User: The target is ribosomal-protein-alanine N-acetyltransferase from Candidatus Glassbacteria: MPPKESRQRRKLKVKVVPLAMEHLDAVMEIEQEAFTTPWLRDSFVKLLENPATINFVALNAGRVVGYSCTWFVIDSAELGNIAVSSACQGQGVGRCLMDITMRACRRQNVESLFLEVRSSNSRAVELYEHYGFSSIGLRPGYYSDPREDALIMKLKL

The starting design is a 66-residue minibinder: DEEEFRERFRFFEELLFDFRFFFRRLMRRAMTDPSATSEDFRRLFRLYRLGELFFRRLYKFLFEDQ

In silico complex, binder last:
Amino acid sequence: MPPKESRQRRKLKVKVVPLAMEHLDAVMEIEQEAFTTPWLRDSFVKLLENPATINFVALNAGRVVGYSCTWFVIDSAELGNIAVSSACQGQGVGRCLMDITMRACRRQNVESLFLEVRSSNSRAVELYEHYGFSSIGLRPGYYSDPREDALIMKLKL
Amino acid sequence: DEEEFRERFRFFEELLFDFRFFFRRLMRRAMTDPSATSEDFRRLFRLYRLGELFFRRLYKFLFEDQ
Repeated sequence: MPPKESRQRRKLKVKVVPLAMEHLDAVMEIEQEAFTTPWLRDSFVKLLENPATINFVALNAGRVVGYSCTWFVIDSAELGNIAVSSACQGQGVGRCLMDITMRACRRQNVESLFLEVRSSNSRAVELYEHYGFSSIGLRPGYYSDPREDALIMKLKL
Repeated sequence: DEEEFRERFRFFEELLFDFRFFFRRLMRRAMTDPSATSEDFRRLFRLYRLGELFFRRLYKFLFEDQ
């Protein structure tokens, strides 16, 4: 009996490792797919050069399927970017990236973790609410292409 | 005076929120700005760190008993 292909919502097996220069081409493919105003490739290089940042990729069978970038300032942190390849969404990759990010925050004794998200991105908002984030503010018209409000969310650790 | 304490606390939190939002915006803008350098990014981190330390000291001054 063939495996249950209709169960594409099962967790994908991923290994999460530090984001490195060798991953950047794949990261840029996902970034350009996921965002209408993507970060520059050199922007990821800037993060890799800065010791106040902790950056991860999620690998499935050696292929990059997601990534996250977090920067730390004293006892606060910002989840600056998180994305999952569209082909791999809904299979637990984002949760794996969040889990390791939370572990990194706890190791750094972070008191507050912040993020910004398009107010219409209900999948991401639901993920963040699952981890205990709550809205602390809204910035009207912050995003472009299309113009949209930014939801500011905070997690107290 | 509990009402005065609450008003000062709310004002402090609004200032801190605006401070944090300002720097987070600058850092995110640098991520899409081809003219932003690695040194610009490091300067933003240094200033953000100094501001966070300032707000810690301000909190102690405003809200801890002498």

Where does it sit?

Model: Its first helix crosses target strands bearing E78, F114, E116 and I136, then reaches W39 and L40. Its second lies along target K46, L47, N50, V73 and I74. All structures and outcomes here are computed, not measured. Each trial is compared with the baseline, the best design so far.

User: Take F17L with Y48L. Does binding drop?

Model: No, predicted binding holds steady, and the baseline stays. In the first helix, L17 keeps phenylalanine's contacts with target I136, G137 and I152 but loses R139. In the second, L48 meets target V73 as tyrosine does. Neither ring seems essential.

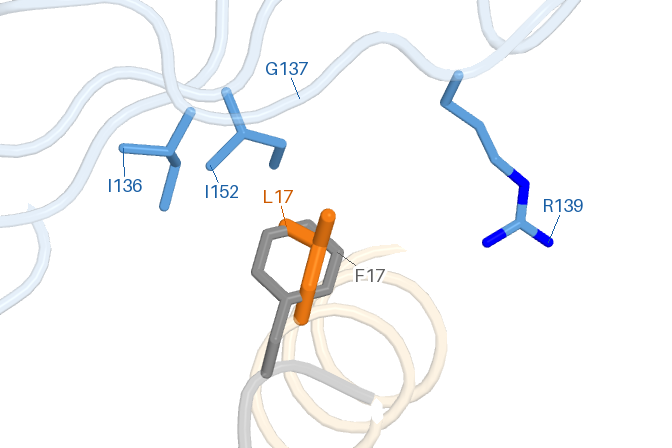
F17L beside target I136, R139 and I152, with the old side chain gray, the new one orange and target residues blue. These views use one predicted model apiece and draw its polar contacts as dashes; the text goes by what most predictions agree on, which may be fewer bonds.

User: Where does R28L with M31Q land relative to the baseline?

Model: Far below it in the predictions, with no reliable placement. In the baseline, binder R28 forms salt bridges with target E78 and E116, while binder M31 nestles among target W39, S43 and L47. Removing the charge or putting a polar amide in that largely greasy niche could be responsible.

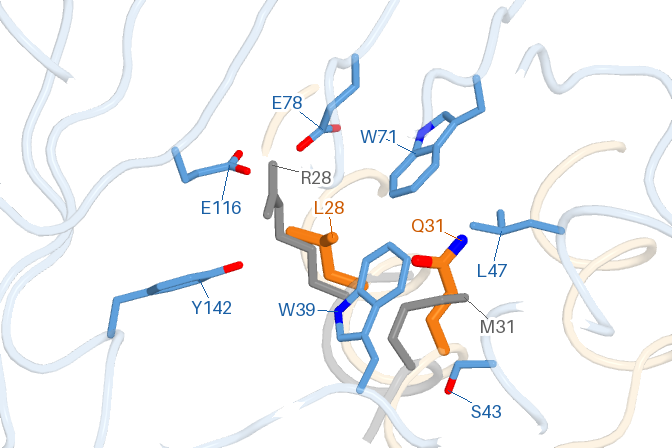
M31Q and R28L with target W39, L47, E78 and E116.

User: What do F17I and R20F do to binding?

Model: Decline, and the predicted loss is large. Binder I17 only grazes target R139, giving up I136, G137 and I152. Binder F20 adds target V73, A77 and E78 to arginine's contact with F114, but the binder moves and its R28 loses the bridge to target E116. The extra contacts apparently fail to compensate.

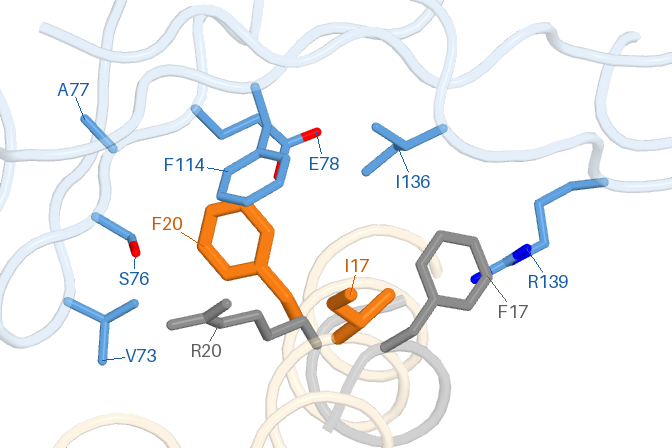
R20F and F17I with target V73, E78, F114 and R139.

User: Would A36L with L53Y lose grip?

Model: Yes, its predicted grip loosens. The binder's loop residue 36 still hydrogen-bonds to target K46 through its backbone. In the second helix, Y53 only brushes target I74, where leucine sits snugly, and binder E52 loses I74 too. Tyrosine may fit that aliphatic surface poorly.

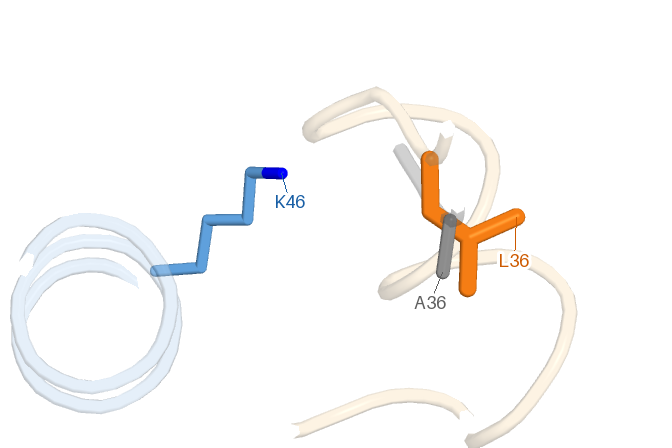
A36L beside target K46.

User: Would binding suffer with F21W and A36F?

Model: No, it is expected to hold steady, so neither is kept. In the first helix, W21 touches target R139, Y142 and I152 just as phenylalanine does, and binder F36 keeps the backbone bond to target K46. The added bulk finds no new partners.

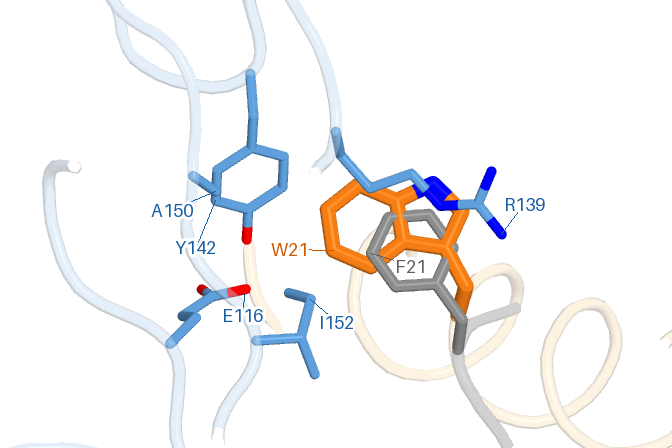
F21W with target R139, Y142 and I152.

User: Would D18M with F45Y make the binder worse or better?

Model: Much worse, as modelled. Binder M18 loses aspartate's salt bridge to target R139 and finds no lasting replacement. Binder Y45 hydrogen-bonds to the target's F72 backbone but gives up N50 and W71. Either the missing charge pair or the altered ring packing could explain it.

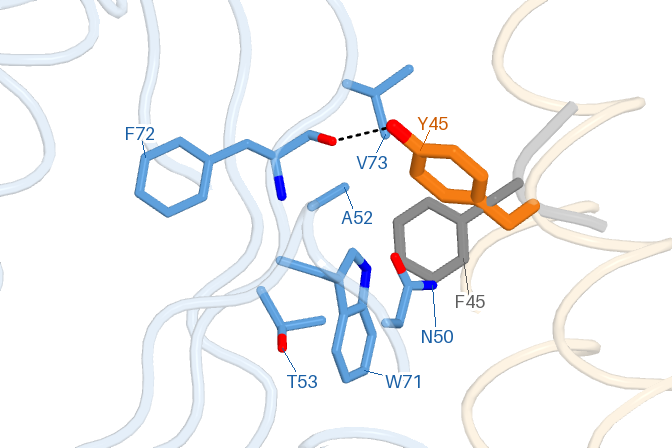
F45Y with target N50, W71, F72 and V73.

User: Does binding drop with F17L and R28Q?

Model: No, computed binding stays about level, and the baseline stands. Binder L17 retains only target I136. Binder Q28 trades the bridges to target E78 and E116 for packing and a hydrogen bond with W39, while still bonding to the G80 backbone. Position 28 can apparently do without its charge.

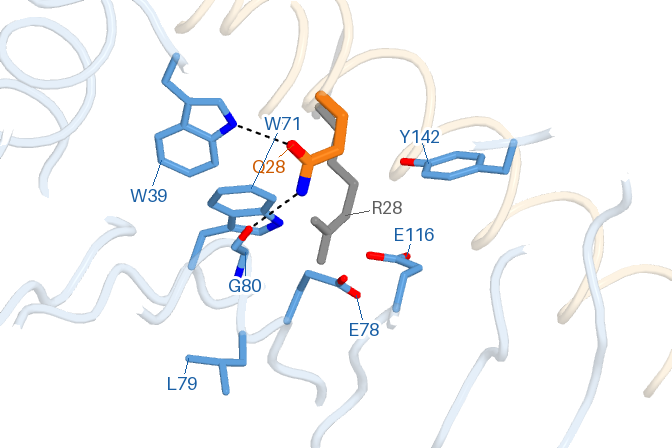
R28Q with target W39, E78, G80 and E116.

User: Where does F21H with Y48Q land?

Model: Above the baseline in predicted binding, so both carry forward. Binder H21 keeps target R139 and Y142 but loses I152, and binder Q48 still meets target V73. Binder M31 gains target W71, while binder R28 gains target Y143 and loses its E116 bridge. More polar side chains may suit these spots, though the contacts offer no clear explanation.

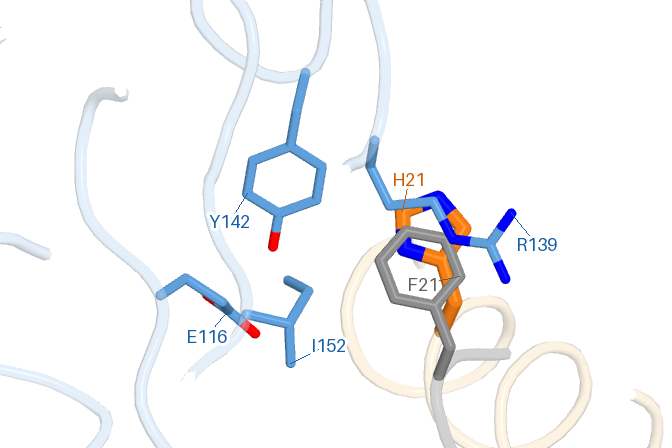
F21H with target R139, Y142 and I152.

User: A verdict on R28Q with A36P?

Model: Decline, by prediction. Binder Q28 leaves arginine's current partners, target Y142 and Y143, for W39 and G80. Binder P36 loses the backbone bond to target K46, and the binder repositions. Since R28Q is tolerated in the earlier pairing, the rigid proline is a suspect, but the baseline differs too.

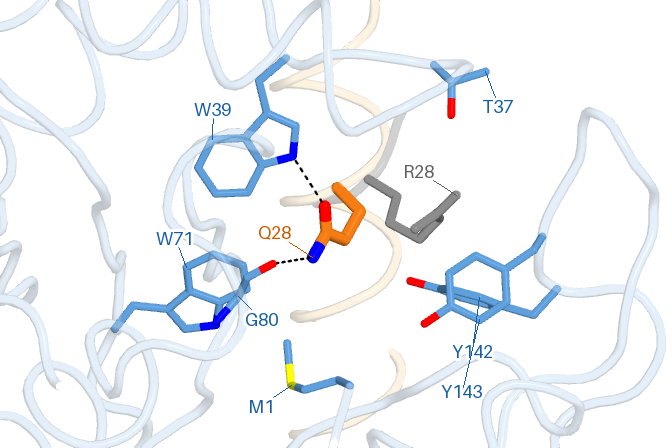
R28Q with target W39, G80, Y142 and Y143.

User: Would R20Y with D33N lose grip?

Model: Yes, the modelled grip weakens. Binder Y20 extends beyond target F114 to V73 and I74 and hydrogen-bonds to D75 and S76. In the binder's loop, N33 only skims target L40, as aspartate does. The binder slides, losing hydrogen bonds to target K46 and E49. A ring at 20 again adds contacts without a predicted benefit.

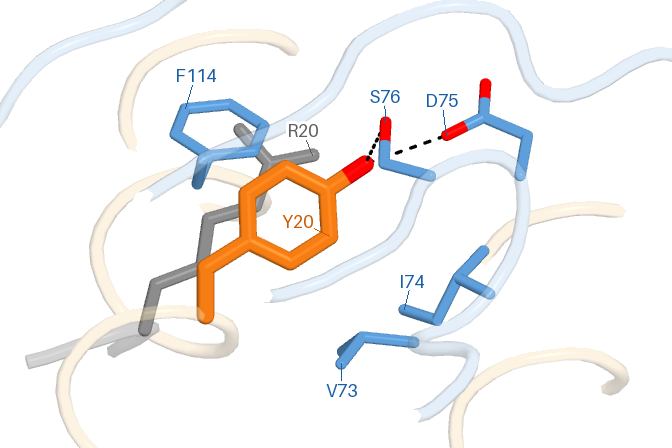
R20Y with target V73, D75, S76 and F114.

User: Would binding suffer with R28Y and P34I?

Model: Yes, it is predicted to suffer. Binder Y28 makes only glancing contact with target W39 and Y142, replacing arginine's packing against Y142 and Y143. Binder I34 largely loses proline's hold on target L40, and the binder moves. A stiff ring may settle less easily at 28 than a flexible chain.

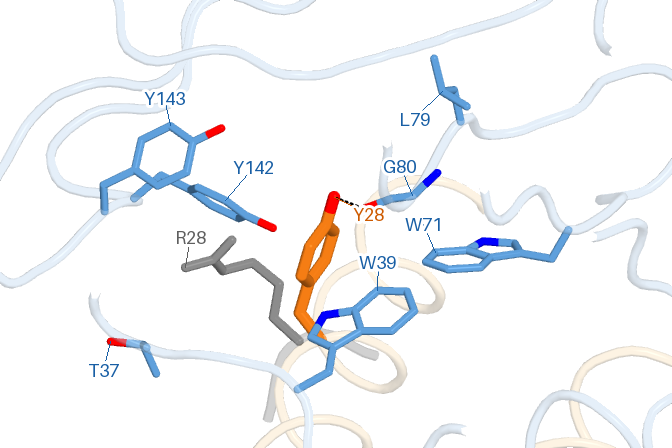
R28Y with target W39, Y142 and Y143.

User: Is S38G with F41L worse or better?

Model: Worse, the predictions say. Both lie in the binder's second helix. G38 lacks serine's hydroxyl and loses the hydrogen bond to target E49. L41 reaches only target K46, whereas phenylalanine also covers S43 and L47. Trimming both probably leaves this end less well seated.

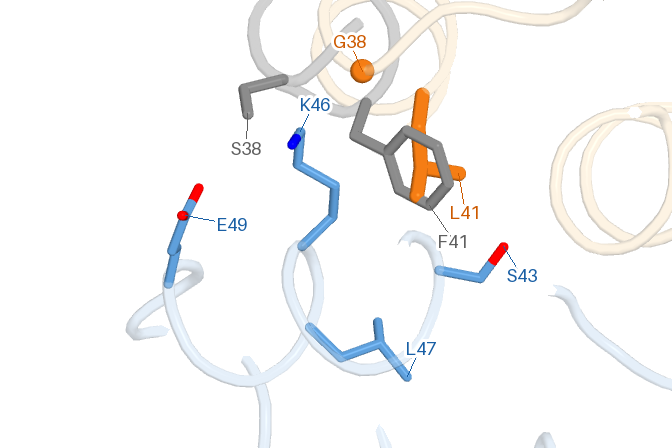
F41L and S38G with target S43, K46, L47 and E49.

User: Does binding drop with L16K and F45W?

Model: No, predicted binding climbs, and both join the baseline. Binder L16 has no persistent partner, but K16 lies against target I74 and forms a salt bridge with D75. Binder W45 keeps target L47 and N50 while losing T53 and W71. The binder shifts, bringing its F19 onto target V73 and I74. Similar shifts accompany earlier losses, so the new charge pair is a plausible contributor, though its effect is not isolated.

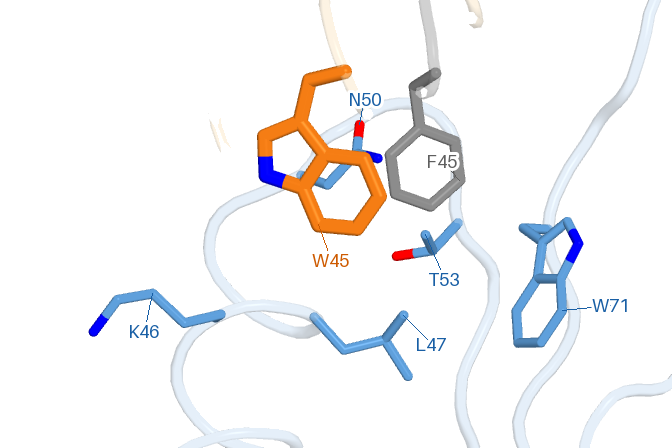
F45W with target L47, N50, T53 and W71.

User: Where does F17Y with P34V land?

Model: On par in the predictions, leaving the baseline unchanged. Binder Y17 keeps target I136 and R139 but loses I152, and binder V34 rests on target L40 as proline does. Both positions seem to allow some variation.

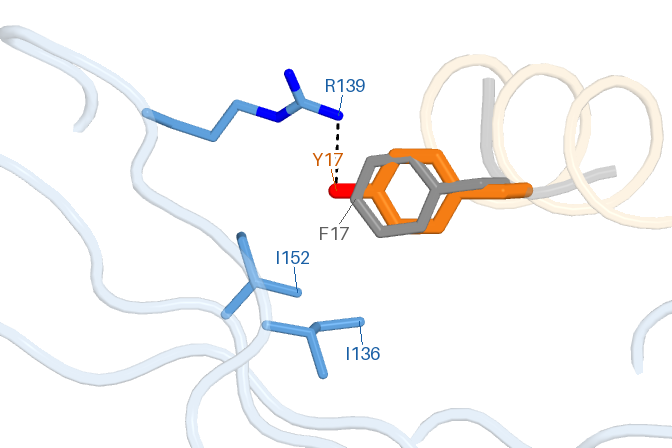
F17Y with target I136, R139 and I152.

User: What is the effect of F17W with T32I?

Model: None to speak of is predicted, so neither is kept. Binder W17 holds target I136 and I152 but loses R139. Binder I32 adds target T37 to threonine's contact with W39, while binder H21 loses target Y142. These small changes may cancel.

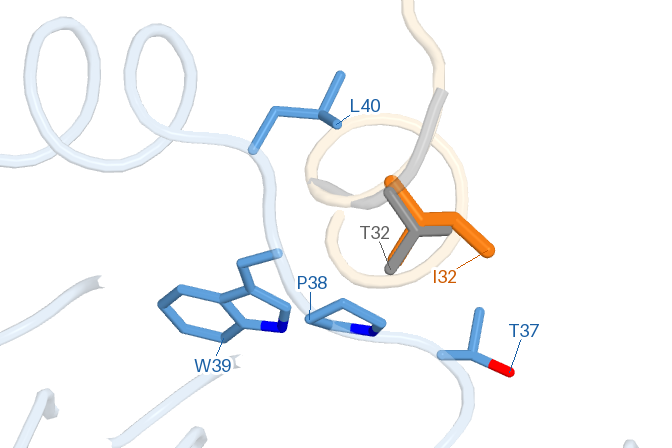
T32I with target T37 and W39.

User: Would H21R with R28M lose grip?

Model: No, its predicted grip tightens, making this the new baseline. Binder R21 leaves histidine's partners, target R139 and Y142, to form salt bridges with E78 and E116 and lie against F114 and I152. Binder M28 moves from target Y142 and Y143 to W39. The pair plausibly puts positive charge by the acids and a flexible hydrophobic chain by the tryptophan, despite binder R25 now lying near the similarly charged target R139.

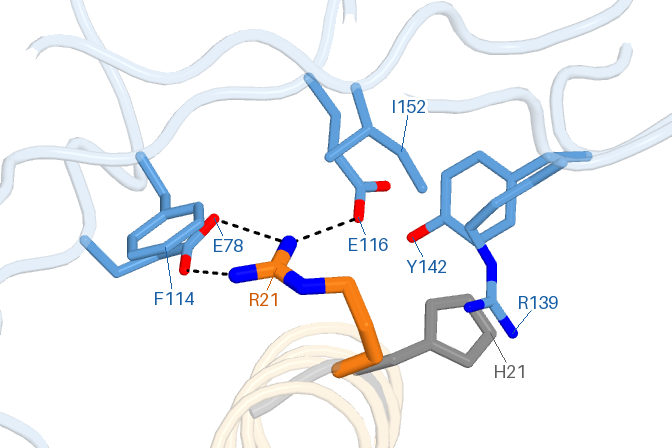
H21R with target E78, F114, E116 and I152.

User: Would binding suffer with R21G and M28F?

Model: Yes, predicted binding suffers badly, and no dependable binding position emerges. Glycine removes the binder side chain that bridges to target E78 and E116, and it tends to destabilize helices. Phenylalanine may also fit beside target W39 less well than methionine. Their shares cannot be separated.

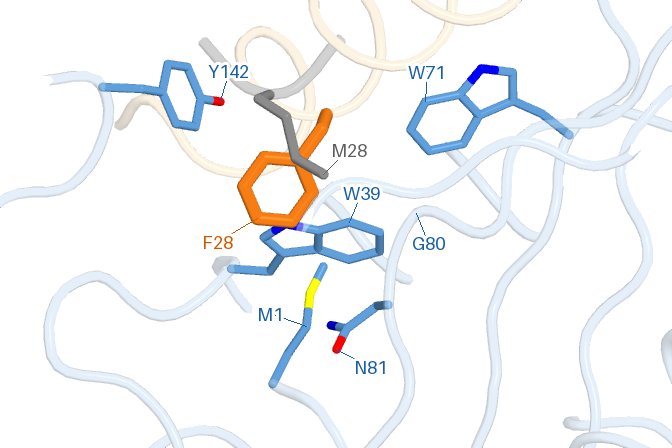
M28F, laid onto the baseline's pose, with target W39, W71 and Y142.

User: Which design is best overall?

Model: The one carrying L16K, F21R, R28M, F45W and Y48Q relative to the start. Its predicted binding is far better, and its interface is modelled with confidence: DEEEFRERFRFFEELKFDFRRFFRRLMMRAMTDPSATSEDFRRLWRLQRLGELFFRRLYKFLFEDQ

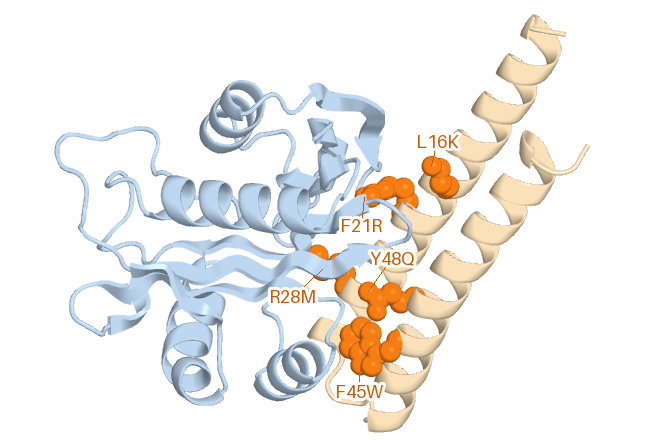
The final complex, with the target pale blue, the binder pale orange and side chains that differ from the start as orange spheres.

User: What does this target want from a binder?

Model: The predictions favor long, positive side chains facing its acids: binder K16 and R20 at target D75, and binder R21 and R24 at target E78 and E116. They favor hydrophobic cover alongside, with binder F19 and F23 along target W71, V73 and I74, and flexible M28 and M31 at target W39. Binder position 17, facing target I136, accepts leucine or an aromatic ring.

In the binder's second helix, the favored design has aromatic F41 and W45 over target S43, K46, L47 and N50, and polar Q48 hydrogen-bonding to target N50 and nearby backbone.

The predictions argue against rings at binder 20 or 28, glycine at 21, glutamine at 31, and trimming 38 and 41 together. Extra bulk at 36 shows no benefit. Because every substitution comes paired with another, these preferences remain inferences.